The target is an alkylhydroperoxidase from Chloroflexota.

Target sequence: MMQSFRRRIYGSFREMATDLVWPLRHRARLRRAMRGGLVSPQFRERLMMAVTAVNQCRYCASFHTHESARVGLPQNEIRALLAGELALAPEEELPALLFAQHYAERNGRPDPVTRQSLQTTYGAARAEAIETVLRLIRMGNLLGNSTDWLLYKISYGRWGKND

Starting nanobody, numbered sequentially along the chain: QVQLVETGGGLVQPGGSLRLSCTASGFKVIAYFMYWVRQAPGKGLEWLSEIVPIVDRKSYADSVKGRFTISRDNAKNTLYLQMNSLQPDDTAVYFCAKSLRRGRTYDPSLFYWGQGTQVTVSS

Predicted structure:
């Protein structure tokens, strides 16, 4: 029996292309989200790790493990985040990290009420920045997993696994 | 002003069911860790259930797991506890509690407490 590929991928080229165009069409939102003040480098890396833990992108996990260490996250926190555990995260960031997990579980389509609650918790500008970060890491996760899926299919299951 | 009002308590026979309500004002229940806690006569606080901010994730004490269900209605800004298969040792005053902080804590001094509602399970 052929072993299935279980990680989340893009369902179509059209879906992938739509995602890749989004940053070009929303440069102002990207700039606000990635500049300091709304989402610090540490907060950004925690958000990205929380999404990556759900989507299980091995490339993203490796890259953001390194980036998290560079911005000062301790190794035990990094390991916890990749395991989906949020206990070591700063208290103020916890609602956003829970939202990040929800965002990933809902494949980038969070419940509208849950999105509104993020806005209530952090204010409109910061909530927009948080979700922009989540969109970007999800894009990276799905690109990486789609690459692994292609390698898996072409190699008759020999490549692209993340067991 | 933060205010929590519990309703729905009363007398019920063993095996029966009750639904407790906790109506909140002064804050949005979805934005905070919210809890149901009970205190039996002469006993300490027992933390029964937790619902996390923003997402629909819940946890329960082993003593009530499978029988009690925490939920919230964001439109009504109300927290619920559905209690099924009630037994005499569930007799207690039931409180809903809101953390003063946005993070998880179990320090009672860091909570706003409702007045409580009495639940009595008796033949």

Every structure and binding effect described here is a computed prediction, and none has been measured.

The first variant changes the binder's Pro53 to Ile in CDR2. The starting design cannot be placed reliably on the target, so there are no contacts to assign to the proline. The predicted effect on binding is unfavorable. The variant's placement is also uncertain, leaving no structural explanation, and the starting design stays as the baseline.

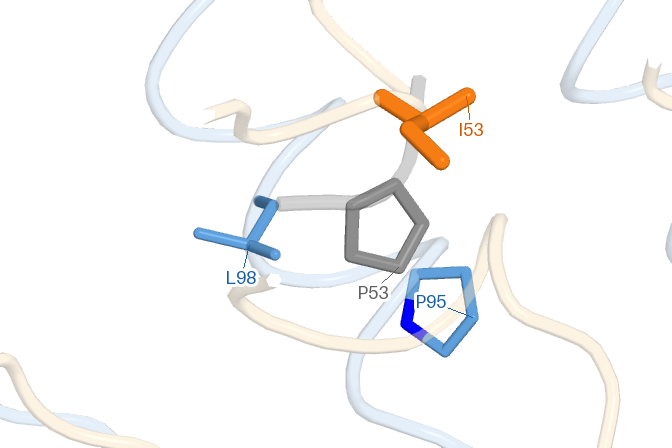
Pro53 to Ile near target Pro95 and Leu98, with the old side chain in gray, the new one in orange and target residues in blue. Only one of the repeated predictions is pictured each time, with dashes for its possible hydrogen bonds; the description keeps to bonds found in a majority of the models.

Two binder replacements come together next: Ala31 to Ser in CDR1 and Arg102 to Ser in CDR3, neither old residue having any dependable contacts. Predicted binding under the pair is improved, and it becomes the baseline. The nanobody now has a defined position, with Ser31 resting against target Thr121 and hydrogen bonding to it, and Ser102 hydrogen bonding to the backbone of target Glu91. Small hydroxyl side chains may let the loops approach these helices closely, but the credit cannot be divided between the replacements.

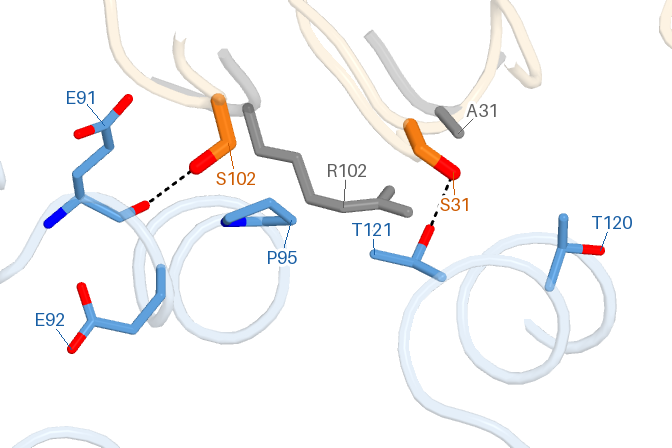
Ala31 to Ser and Arg102 to Ser, with target Glu91, Glu92, Pro95, Thr120 and Thr121.

Arg57 to Trp replaces a CDR2 side chain that hydrogen bonds to target Gln101. This mutant's computed binding is greatly diminished, so Arg57 stays. No convincing complex emerges with tryptophan. A rigid indole probably cannot reproduce the reach of arginine's flexible chain and polar tip, and its bulk may be hard to accommodate.

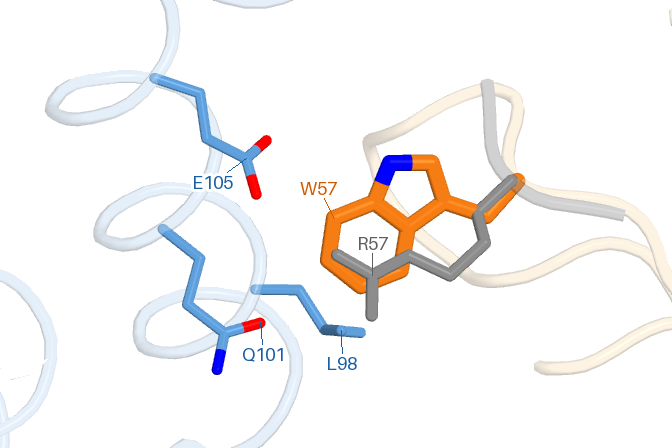
Arg57 to Trp, overlaid on the baseline pose, with target Leu98, Gln101 and Glu105.

Also in CDR2, Ile54 lies against target Pro95, Phe99 and Ser117. Ile54 to Asn is predicted to be strongly unfavorable and is dropped. The binder no longer has a well-defined position. Asparagine is not far from isoleucine in size, but an amide beside proline and phenylalanine rings would likely give up hydrogen bonds to water for little in return.

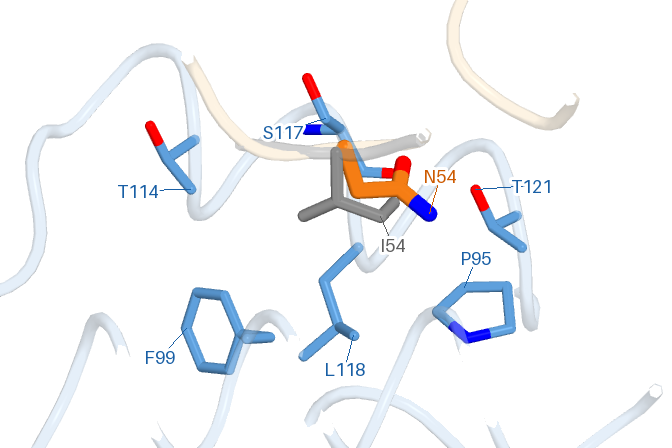
Ile54 to Asn, overlaid on the baseline pose, with target residues including Pro95, Phe99 and Ser117.

Phe33 to Tyr adds a hydroxyl to the CDR1 ring that touches target Leu94. Modelled binding under this replacement is impaired, and the baseline stands. Tyr33 still touches Leu94, but the hydrogen bond from binder Arg57 to target Gln101 disappears. The longer, more polar side chain may shift the binder enough to break a contact made by another loop.

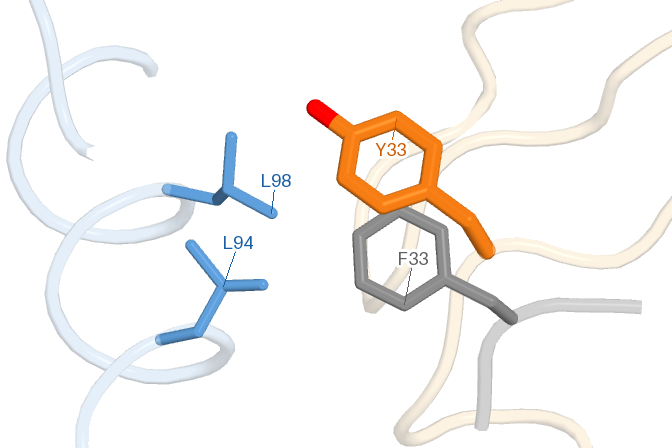
Phe33 to Tyr beside target Leu94 and Leu98.

Another variant combines Ser31 to His with Arg57 to Asn, changing the binder residues that hydrogen bond to target Thr121 and Gln101, respectively. The double mutant's predicted binding is sharply diminished, and neither replacement is kept. Its docking is too uncertain to read contacts from. Histidine could crowd Thr121 and asparagine could fall short of Gln101, but either or both might be responsible.

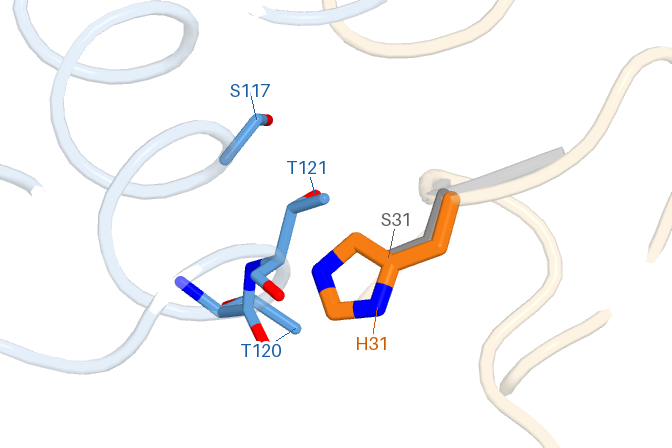
Ser31 to His from the double mutant, overlaid on the baseline pose, with target Ser117, Thr120 and Thr121.

Phe33 to Ile swaps the binder's aromatic contact with target Leu94 for an aliphatic side chain. It has essentially no predicted effect, so the baseline keeps Phe33. Isoleucine reaches Leu94 too, which suggests that this contact depends on nonpolar surface and does not need a ring.

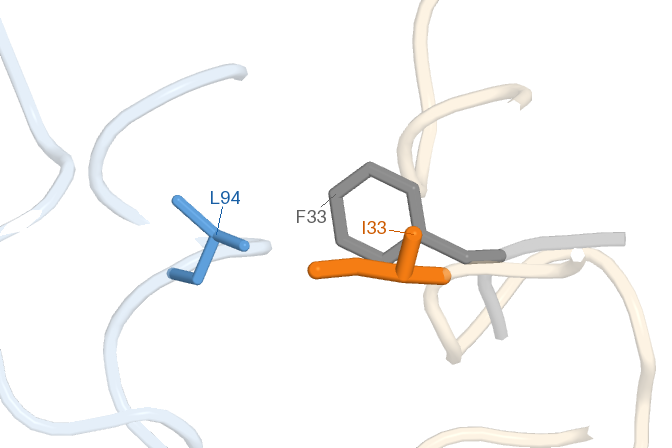
Phe33 to Ile beside target Leu94.

In CDR3, Ser102 to Thr adds a methyl group to the residue that hydrogen bonds to the backbone of target Glu91. Computed binding is impaired, and serine is retained. Thr102 leans against Glu91 but directs its hydrogen bond to the backbone of target Ala89. The branch apparently steers the hydroxyl to a less useful partner, so even a conservative replacement can matter where geometry is tight.

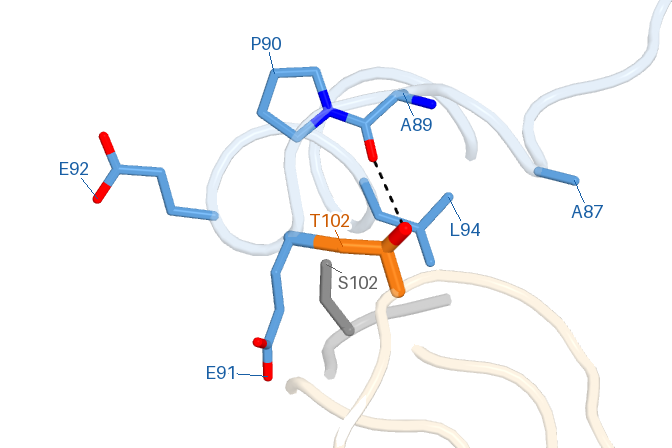
Ser102 to Thr, with the baseline binder overlaid on the variant's pose, near target residues including Ala89, Pro90 and Glu91.

Lys28 to Pro alters a CDR1 residue that sits against target Thr120. The mutant's predicted binding is enhanced, and Pro28 joins the baseline. Proline touches the same threonine, so the contacts alone do not explain the gain. One possibility is that its restricted backbone holds the loop nearer the bound shape.

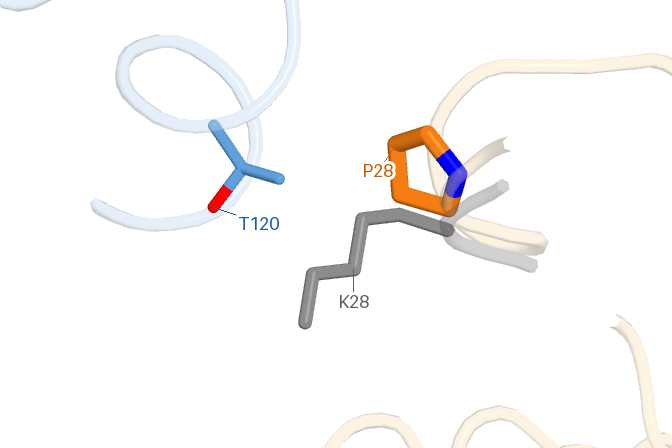
Lys28 to Pro beside target Thr120.

Ser31 to Tyr keeps a hydroxyl at the binder position that touches and hydrogen bonds to target Thr121, but mounts it on a ring. The prediction is strongly unfavorable, and Ser31 remains. The variant cannot be positioned with any certainty. Serine probably fits because the loop runs close to the helix here, whereas tyrosine needs much more room and carries its hydroxyl well beyond the original partner.

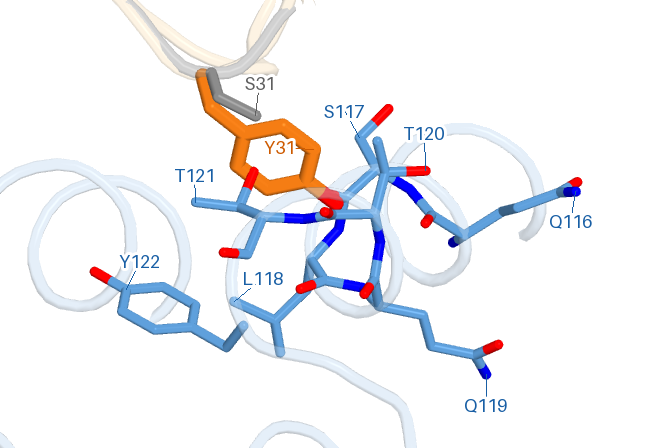
Ser31 to Tyr, overlaid on the baseline pose, with target residues Gln116 through Tyr122.

Ile54 to Leu moves a branch within the binder side chain that meets target Pro95, Phe99 and Ser117. Predicted binding under this replacement is severely impaired, so isoleucine stays. There is no trustworthy bound arrangement to inspect. Because the two residues match in size and are both hydrophobic, shape is the likely issue: isoleucine branches at the beta carbon, next to the backbone, while leucine is widest farther out.

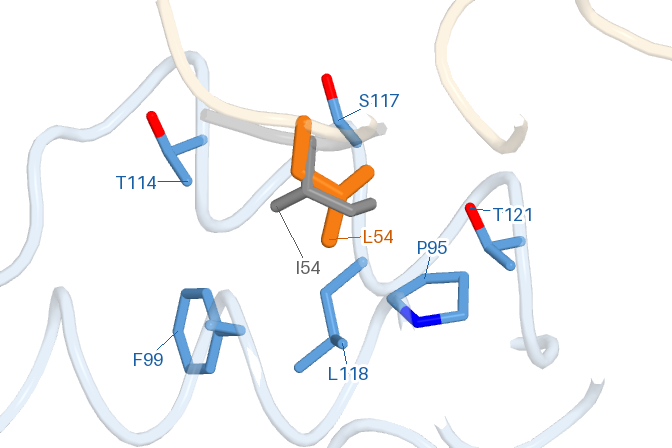
Ile54 to Leu among target Pro95, Phe99, Thr114, Ser117, Leu118 and Thr121.

Ser99 to Arg puts a long, positively charged side chain at a CDR3 position that has no consistent contact with the target. This mutant's modelled binding is greatly enhanced, making it the new baseline. Arg99 forms a salt bridge with target Glu91, and binder Ser102 gains hydrogen bonds to that glutamate through both its backbone and its side chain. Arginine seems to span a gap that serine could not, and may hold the carboxylate where the rest of the loop can engage it.

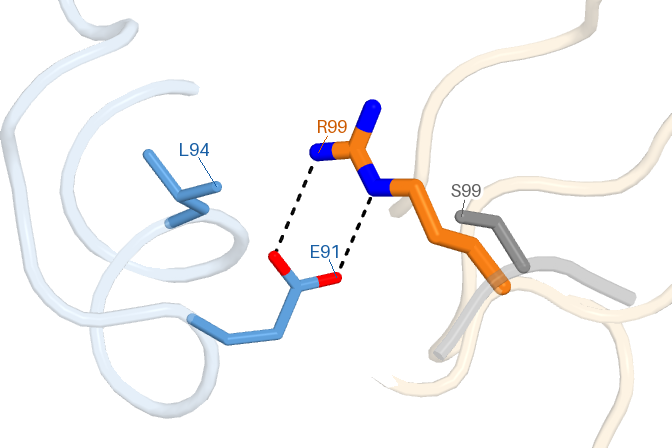
Ser99 to Arg with target Glu91 and Leu94.

Phe33 to Trp enlarges the binder ring lying against target Leu94. The computed effect is unfavorable, and Phe33 is kept. Tryptophan touches target Leu98 as well as Leu94, but the added contact evidently does not pay for itself. Taken with tyrosine and isoleucine, this suggests a site suited to a fully nonpolar side chain no larger than phenylalanine.

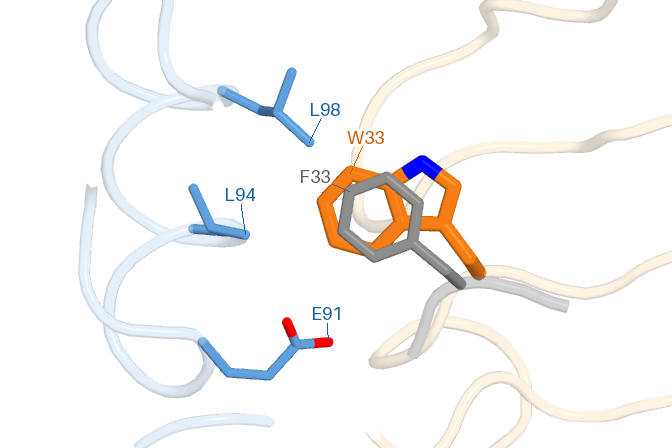
Phe33 to Trp with target Glu91, Leu94 and Leu98.

Pro53 to Ile comes up again on the current baseline, where the binder's proline nestles against target Pro95 and Leu98. Binding is predicted to be heavily impaired, and the replacement is discarded. With isoleucine, the nanobody loses its clear placement. Proline probably supplies both a compact contact surface and a backbone constraint for CDR2, which would fit isoleucine faring worse in both backgrounds.

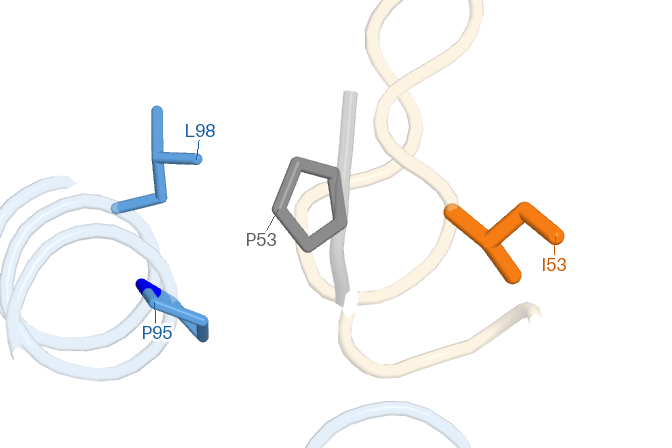
Pro53 to Ile, overlaid on the baseline pose, with target Pro95 and Leu98.

Ile54 to Val trims one carbon from the binder side chain touching target Pro95, Phe99 and Ser117. The mutant's predicted binding is roughly preserved, and the baseline keeps Ile54. Valine holds those contacts and also touches target Leu118. It is nonpolar, unlike asparagine, and beta-branched, unlike either asparagine or leucine, so that combination is probably what the position needs.

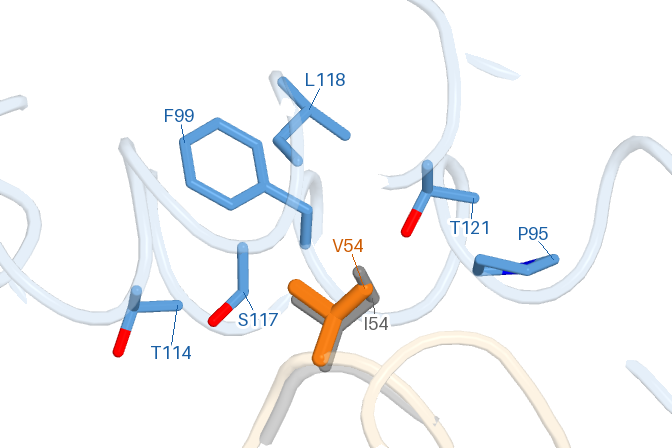
Ile54 to Val among target Pro95, Phe99, Thr114, Ser117, Leu118 and Thr121.

The best design overall carries Lys28 to Pro, Ala31 to Ser, Ser99 to Arg and Arg102 to Ser. It is predicted to bind far better than the starting nanobody, and its interface is modelled with confidence.

Final sequence: QVQLVETGGGLVQPGGSLRLSCTASGFPVISYFMYWVRQAPGKGLEWLSEIVPIVDRKSYADSVKGRFTISRDNAKNTLYLQMNSLQPDDTAVYFCAKRLRSGRTYDPSLFYWGQGTQVTVSS

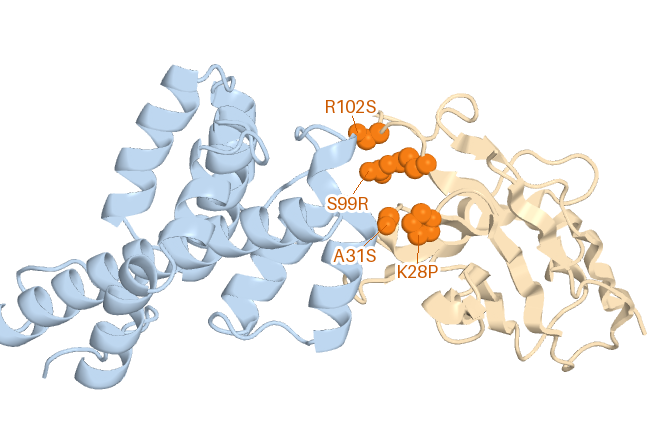
The whole final complex, with the target in pale blue, the binder in pale orange and side chains that differ from the start as orange spheres.

Against this helical surface, the predictions favor a closely fitted nonpolar center with polar contacts around it. Binder Phe33 and the CDR2 stretch from Val52 to Val55 cover target Leu94, Pro95, Leu98, Phe99 and His102. Position 33 does best with Phe or Ile, position 53 with Pro, and position 54 with beta-branched Ile or Val. In CDR1, Pro28 and Ile30 meet target Thr120, while a small serine at 31 bonds to target Thr121. Binder Arg57 reaches target Gln101, and Arg99 and Ser102 together hold target Glu91, with Arg99 giving the largest predicted gain.

The same predictions argue against bulky rings at binder positions 31 and 57, Tyr or Trp at 33, Ile at 53, Asn or Leu at 54, and Thr at 102. Where the binder already touches the target, they favor matching shape over adding bulk, and they reward extra length where it brings a positive charge within reach of target Glu91.